User: How does this 84-residue minibinder sit on its target, the calponin-homology domain of human spermatogenesis-associated protein 4?

Target: SRLSRSVLRWLQGLDLSFFPRNINRDFSNGFLIAEIFCIYYPWELELSSFENGTSLKVKLDNWAQLEKFLARKKFKLPKELIHGTIHCKAGVPEILIEEVYTLLTHR

Starting binder: PPTIEELEAQIESGAQLPEEGGSALGRVARRVLRRRLRRLLRAARRRARREHGGHNPAADEAEEAADRQEAMEDRLELVLAELQ

This is the structural model for those sequences.
């Protein structure tokens, strides 16, 4: 349930709309992941189409948009990680975030 | 973090898009994203100056403080736009 120091430094440096205080809760709806991808691909993903809400419908809608984007970019992010993140499964959001870090920084 | 070159390219691409079209929320989100990209670029340039011996610490501190204030205003602006 801890992010590596490299990933934490990376997240802090992105100047997101809020810094996550609870990884499981704050990454669950996909909004922060969408912000991250908007920084790297600002014309391929429209942040205004995402909602920073907590209902399952909001989470599913956000992640469906992200999955379409990921498919378009041919980015591999296992669906099991997405499902576990939506449902706040302990340890899973950290793995998902580490994968996103690797995809975007080539490490 | 994204490189200086990546951030410059992203900002240049954004300058080609009109800010006045679309929904009110969409206009706010695009404006906030543009300001965030510019803040990230300023931060990347500060880091490069510190590493290569060309920095002015007092000027860098003032720029960082202004960036933090702008970021807080952006967060509030986006939250308020989402409530409408």
């Amino acid at each position: 349930s801890r992010l590596s120091r490299s990933v934490l430094r990376w997240l802090q440096g992105l100047d997101l709309s809020f810094f996550p205080r609870n990884i499981n809760r704050d990454f669950s709806n996909g909004f922060l992941i969408a912000e991250i991808f908007c920084i790297y691909y600002p014309w391929e993903l429209e942040l205004s189409s995402f909602e920073n809400g907590t209902s399952l419908k909001v989470k599913l809608d956000n992640w469906a948009q992200l999955e379409k984007f990921l498919a378009r970019k041919k980015f591999k992010l296992p669906k099991e990680l997405i499902h576990g993140t939506i449902h706040c499964k302990a340890g899973v959001p950290e793995i998902l975030i580490e994968e996103v870090y690797t995809l975007l920084t080539h490490r | 973090p994204p490189t200086i070159e990546e951030l410059e390219a992203q900002i240049e691409s954004g300058a080609q898009l009109p800010e006045e079209g679309g929904s009110a929320l969409g206009r706010v989100a695009r404006r906030v994203l543009r300001r965030r990209l510019r803040r990230l670029l300023r931060a990347a340039r500060r880091r490069a100056r510190r590493e290569h011996g060309g920095h002015n610490p007092a000027a860098d501190e003032a720029e960082e403080a202004a960036d933090r204030q702008e970021a807080m205003e952006d967060r509030l602006e986006l939250v308020l736009a989402e409530l409408q």

Model: Every structure and binding outcome here is computed, not measured. The binder's second helix supplies most contacts: Leu33, Leu37 and Leu40 cover target Leu14, Ile39 and Pro42, while Arg30, Arg36 and Arg39 pair with target Glu46, Glu35 and Asp15, respectively. The first helix and nearby loops reach target Tyr40 and Trp43, and the third helix meets target Ser17. Residues not marked as the target's are the binder's.

User: Gln10, in the first helix, hydrogen-bonds to the backbone of target Ile39 and Tyr40 and rests against target Pro42. Is the binder worse after Q10V?

Model: Yes, it is predicted to bind worse, with no reliable placement on the target. Valine's short, branched side chain may both reach poorly and suit the helix badly.

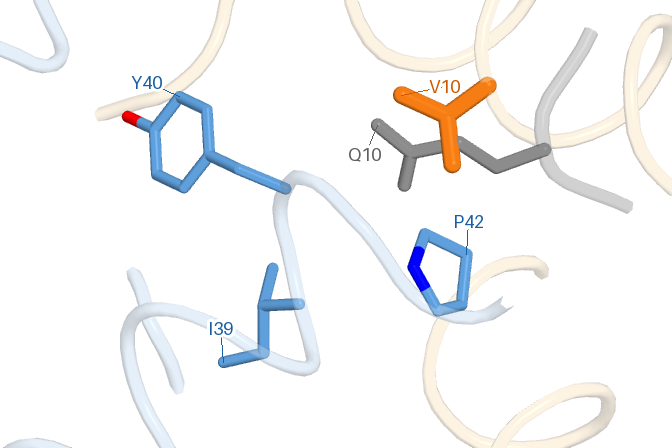
Q10V is shown by target Ile39, Tyr40 and Pro42, with the old side chain gray, the new one orange and target residues blue. Throughout, dashed lines are the polar contacts of just the one model drawn; some don't hold up in repeat predictions, and the text doesn't count them.

User: Loop residue Leu17 lies against target Trp43, while Glu51 has no steady contact. Could changing both along with Gln10, as Q10L/L17P/E51A, tighten the hold?

Model: No, the predicted hold is looser and the pose uncertain. Losing glutamine's hydrogen bonds or constraining the loop with proline could contribute.

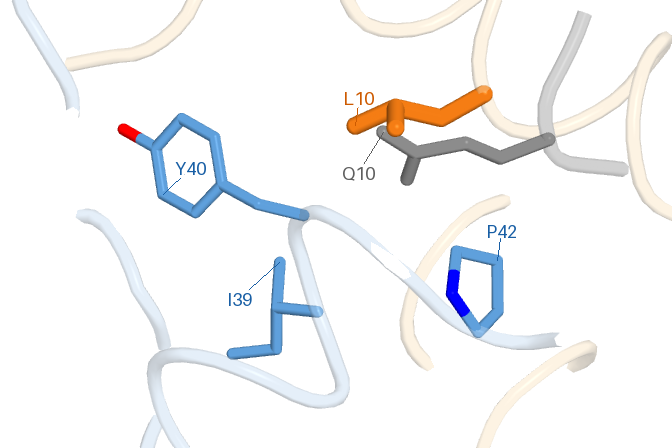
Q10L is shown by target Ile39, Tyr40 and Pro42.

User: Ser13 and Gly14 graze target Trp43, Leu17's partner. How does S13A/G14K/L17F look for binding?

Model: Poor: predicted binding deteriorates, and no clear pose emerges. The two larger side chains might crowd the tryptophan.

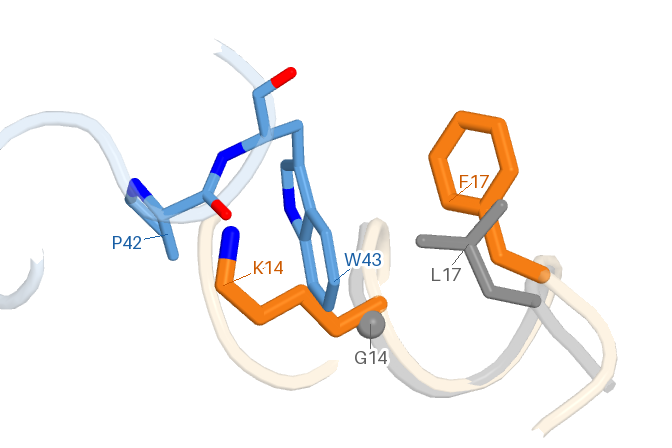
L17F and G14K are laid onto the earlier pose by target Pro42 and Trp43.

User: Besides its salt bridge to target Glu35, Arg36 bonds to target Asp15's backbone and touches target Ile39. Is R36N affinity-enhancing, affinity-reducing or neutral?

Model: Affinity-reducing in the prediction, with no settled pose. Short, uncharged asparagine probably cannot replace the salt bridge.

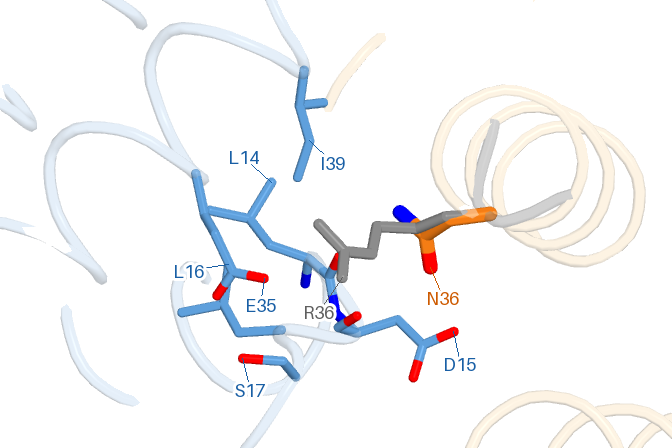
R36N is laid onto the earlier pose by target Asp15, Glu35 and Ile39.

User: Pro2 rests on target Leu14 and Tyr40, Ala71 brushes target Asp15, and Arg75 bonds to target Ser17's backbone. Does P2Q/A71G/R75M make a worse binder?

Model: Yes, modelled binding is worse, and its position is unclear. Lost proline packing, a lost hydrogen bond or a floppier third helix could each matter.

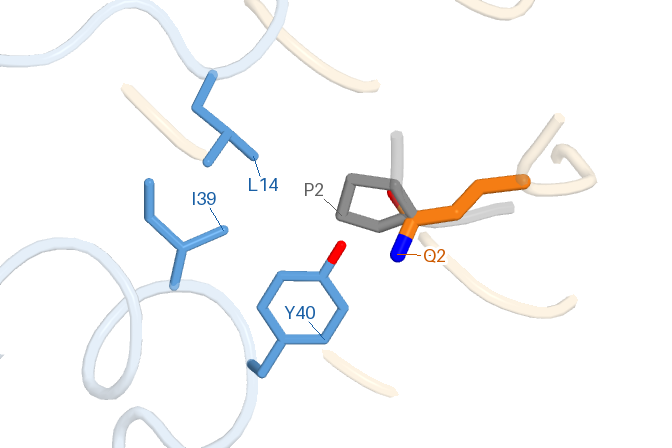
P2Q is laid onto the earlier pose by target Leu14, Ile39 and Tyr40.

User: Leu25 touches target Ser48, and Arg30 pairs with target Glu46. Could L25Q/R30M/A71V, which also enlarges the peripheral Ala71, grip more tightly?

Model: No, a looser grip is expected, without a dependable pose. Removing the salt bridge is one plausible cause.

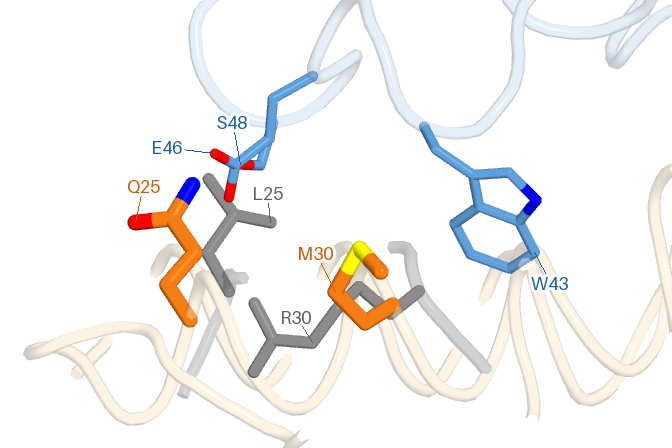
R30M and L25Q are shown by target Trp43, Glu46 and Ser48.

User: Leu40 covers target Leu14 and Ile39. How does changing it with Gln10 and Leu25, as Q10L/L25M/L40K, look?

Model: Poor, with weaker computed binding and an unresolved placement. Lysine may put a charge on a patch that prefers a nonpolar partner.

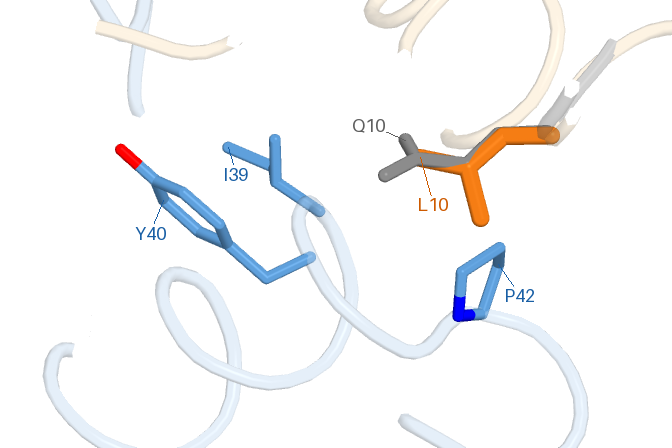
Q10L is laid onto the earlier pose by target Ile39, Tyr40 and Pro42.

User: S13L/L17Y/R36E alters two neighbours of target Trp43 and the partner of target Glu35. How would you classify it?

Model: As predicted to reduce affinity, with no trustworthy pose. Glu36 would likely repel target Glu35 and Asp15, though the other changes may contribute. The start remains the best design so far.

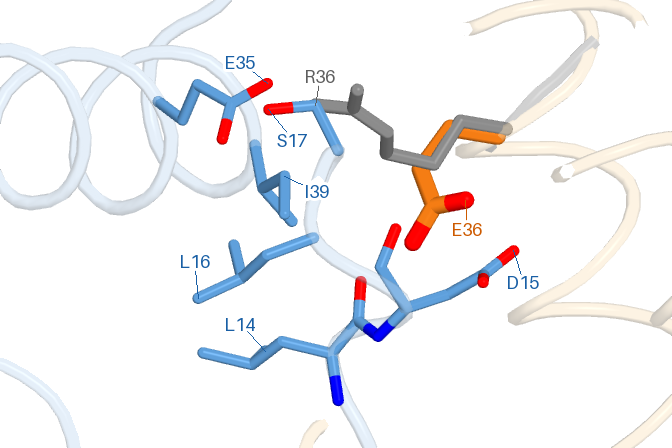
R36E is laid onto the earlier pose by target Asp15, Glu35 and Ile39.

User: Is the binder worse if that same salt-bridging arginine undergoes R36K alone?

Model: No, it is predicted to bind better, and becomes the best design so far. Lys36 keeps the salt bridge and bonds to the backbone of both target Leu14 and Asp15. Elsewhere, Ser13 gains a hydrogen bond to target Trp43, and Arg34 and Leu37 settle against that tryptophan. The shorter positive side chain may let the helix seat better.

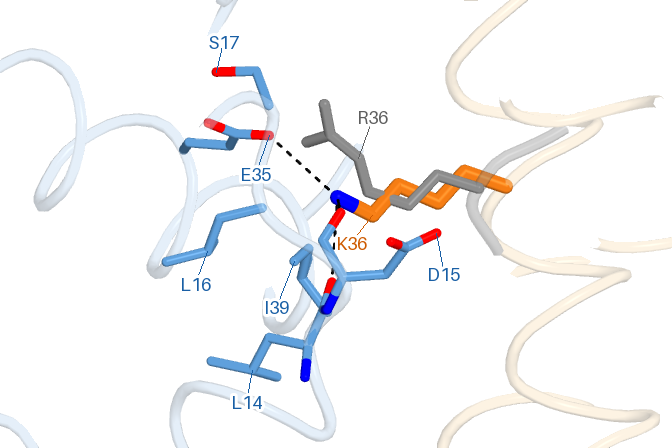
R36K is shown by target Leu14, Asp15, Glu35 and Ile39.

User: With Lys36 kept, Ser13 bonds to target Trp43, Ala29 skims target Ser48, and Leu33 lies on target Pro42. Could S13R/A29S/L33Q tighten the hold?

Model: Yes, the modelled hold is tighter, and all three changes carry forward. Gln33 still touches target Pro42 and adds a hydrogen bond to target Cys38's backbone. Arg13 lies against target Trp43, Gln10 gains a bond to it, and Ser29 makes only glancing contact. The added hydrogen bonds may explain the gain, but no change is isolated.

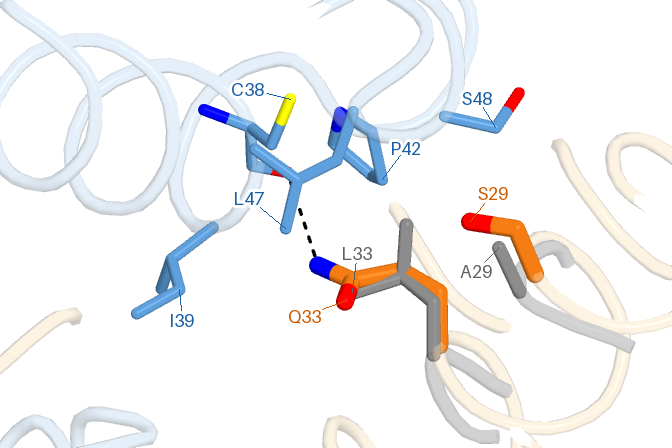
L33Q and A29S are shown by target Cys38, Pro42 and Ser48.

User: Pro1 now rests on target Trp10 and Gly13, Glu6 grazes target Tyr40, and Arg75 bonds to target Ser17. How does P1Y/E6L/R75V look?

Model: Poor: predicted binding declines. Leu6 packs against target Tyr40, but Tyr1 loses target Trp10 and Val75 has no steady partner. Those losses may outweigh the new packing.

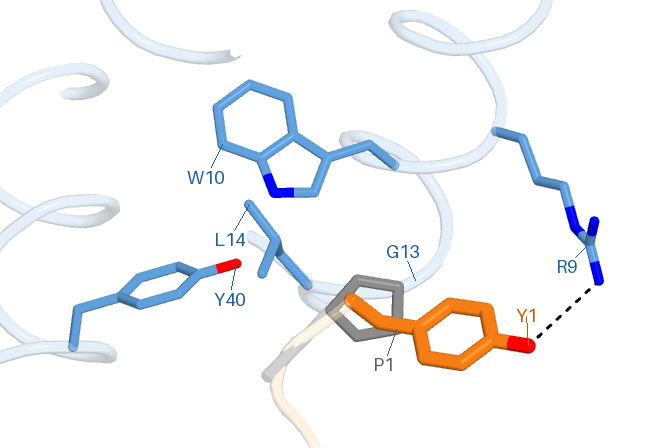
P1Y is shown by target Trp10, Gly13 and Leu14.

User: Pro2 sits against target Ile39 and Tyr40, Arg13 against target Trp43, and Leu25 against target Ser48. How would you classify P2L/R13F/L25A?

Model: Strongly affinity-reducing, by prediction. No reliable pose shows why, though losing proline's rigidity or Leu25's packing could matter.

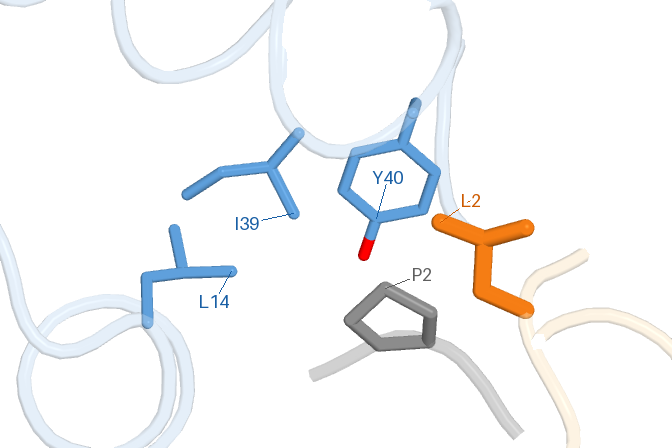
P2L is laid onto the earlier pose by target Leu14, Ile39 and Tyr40.

User: Gly26 just reaches target Glu46 and Ser48, and Ala43 has no steady contact. Is binding worse when they change with Pro2, in P2L/G26S/A43R?

Model: Yes, computed binding is worse, although Ser26 hydrogen-bonds to target Glu46 and Arg43 to target Gln12's backbone. Leu2 keeps proline's partners, but Pro1 loses target Gly13, suggesting a disturbed chain end.

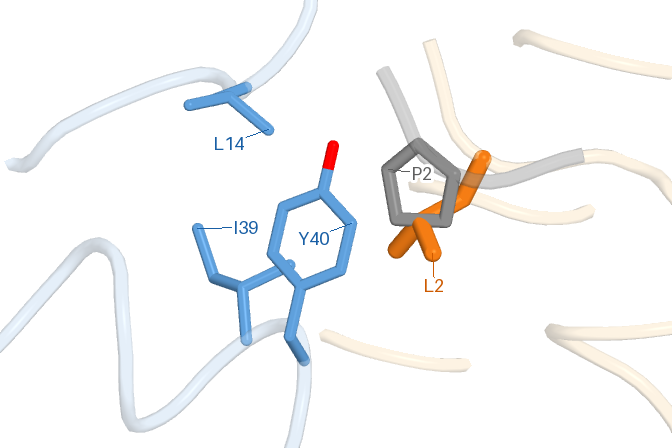
P2L is shown by target Leu14, Ile39 and Tyr40.

User: Gln10 bonds to target Tyr40 and Trp43, and Leu37 covers target Pro42 and Trp43. Could Q10L/G26S/L37A give a tighter hold?

Model: No, the predicted hold is far looser, with no definite pose. Alanine may leave a central gap just as glutamine's side-chain bonds disappear.

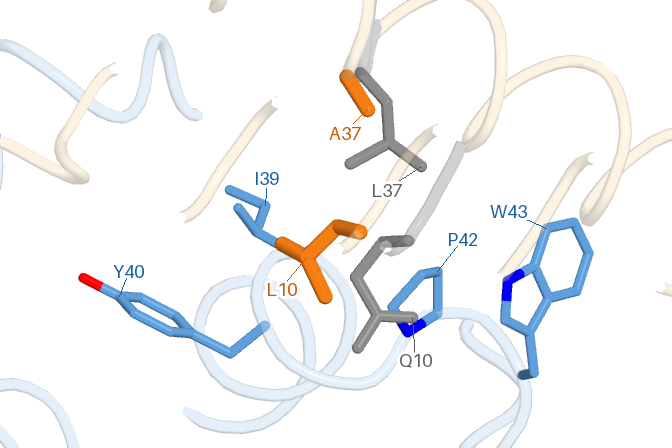
Q10L and L37A are shown by target Tyr40, Pro42 and Trp43.

User: How does E6Y/R13H/R30H look, given that Glu6 brushes target Tyr40, Arg13 touches target Trp43 and Arg30 pairs with target Glu46?

Model: Poor, as modelled binding weakens. Tyr6 bonds to target Tyr40's backbone, but Gln10 loses its own bond there. Both histidines touch target Trp43, and the salt bridge is gone. The new contacts apparently do not repay the old.

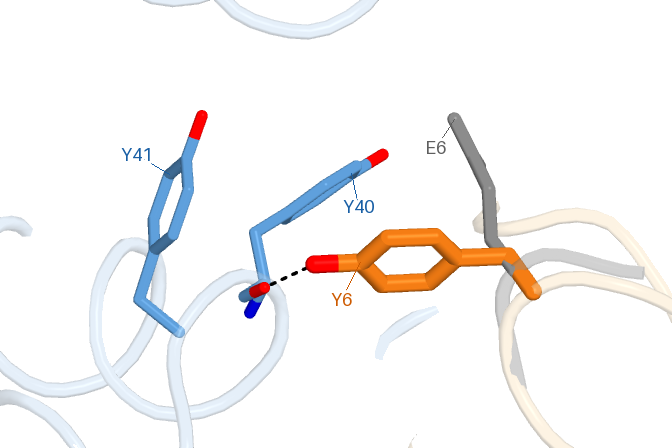
E6Y is shown by target Tyr40 and Tyr41.

User: Q10Y/L25Y/Q33L replaces both hydrogen-bonding glutamines and the leucine on target Ser48. Does it enhance affinity, reduce it or leave it alone?

Model: It greatly reduces predicted affinity. Tyr10 keeps the bond to target Tyr40, and Tyr25 still meets target Ser48. However, the binder's side-chain bonds to target Trp43 and Cys38 vanish, which may account for the drop.

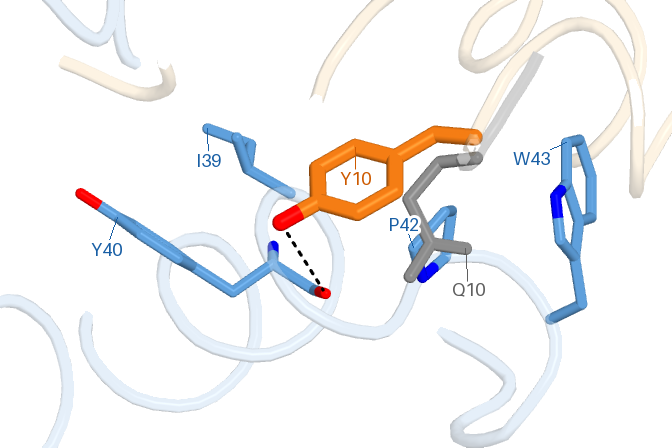
Q10Y is shown by target Tyr40, Pro42 and Trp43.

User: Is the binder worse with only P2L, at the proline touching target Ile39 and Tyr40?

Model: Yes, it is predicted to bind far worse. Leu2 touches the same residues, while Pro1 again loses target Gly13. That hardly explains so large a drop, though proline may hold the chain end in a useful shape.

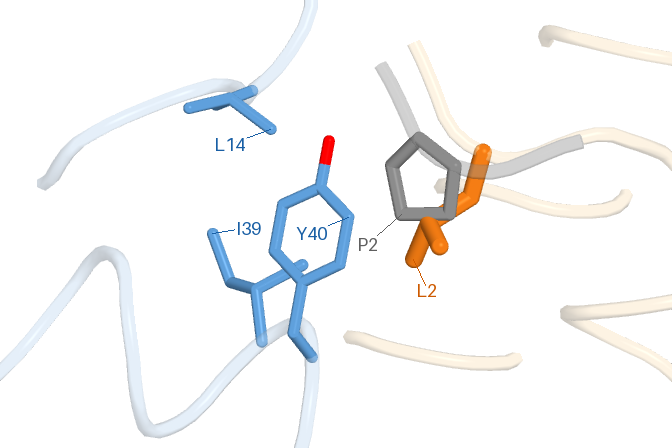
P2L is shown by target Leu14, Ile39 and Tyr40.

User: Gln10 bonds to target Trp43, Gly14 grazes it and Leu17 leans on it. Could Q10L/G14M/L17I strengthen the hold?

Model: No, a much looser hold is expected, and the placement is uncertain. Methionine might crowd the tryptophan, or isoleucine fit it less well.

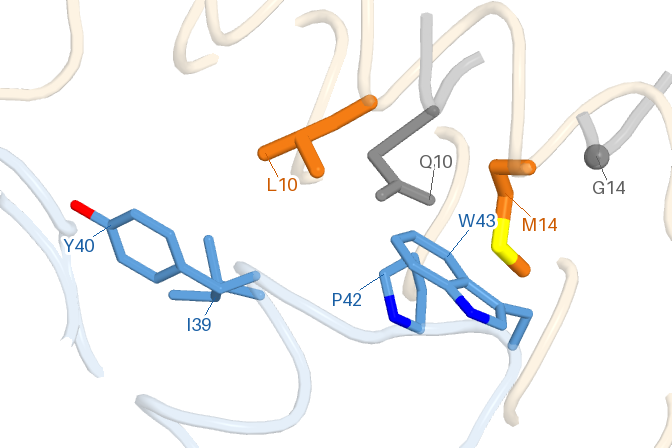
Q10L and G14M are shown by target Tyr40, Pro42 and Trp43.

User: Ser29 skims target Leu47 and Ser48, and Lys36 bonds to target Leu14, Asp15 and Glu35. How does changing them with Gln10, as Q10L/S29A/K36R, look?

Model: Promising: predicted binding improves on the best design so far, and these changes stay. Leu10 rests on target Pro42 and keeps its own backbone's bond to target Trp43. Ala29 makes little contact, Arg36 retains the salt bridge to target Glu35, and Leu40 gains target Asp15. Several hydrogen bonds disappear, so the contacts do not readily explain the gain; better packing is one possibility.

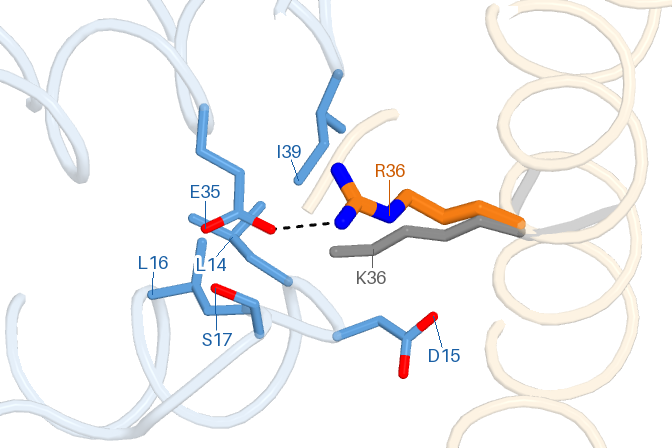
K36R is shown by target Asp15, Glu35 and Ile39.

User: Which design is best overall, and what does this target want?

Model: That last design, which differs from the start by Q10L/S13R/L33Q. It is predicted to bind far better than the start, with a confidently modelled interface.

Final binder: PPTIEELEALIERGAQLPEEGGSALGRVARRVQRRRLRRLLRAARRRARREHGGHNPAADEAEEAADRQEAMEDRLELVLAELQ

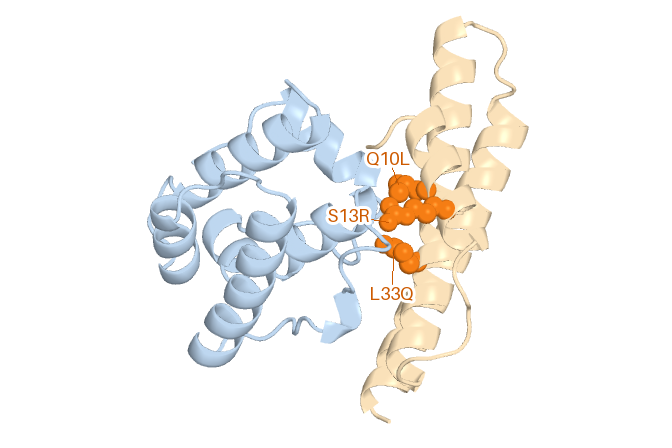
The final complex has the target in pale blue, the binder in pale orange and side chains differing from the start as orange spheres.

The predictions favor a nonpolar centre, with Leu37 and Leu40 over target Leu14, Ile39, Pro42 and Trp43, and Leu17 and Arg34 also against the tryptophan. Beside them, Gln33 combines packing with a bond to target Cys38's backbone. Around this centre they favor positive side chains, with position 36 facing target Glu35 and Arg39 facing target Asp15. Lysine ranks above arginine at 36 as a lone change, yet the best design has arginine, so the choice may depend on its surroundings. Position 10 accepts glutamine or, in some combinations, leucine, and position 2 favors proline.

The clearest things to avoid, each tested alone, are leucine at 2, valine at 10 and asparagine at 36. Grouped changes argue more tentatively against bulk at 14, a negative charge at 36, a small residue at 37, lysine at 40, and giving up Leu17 or Gln33.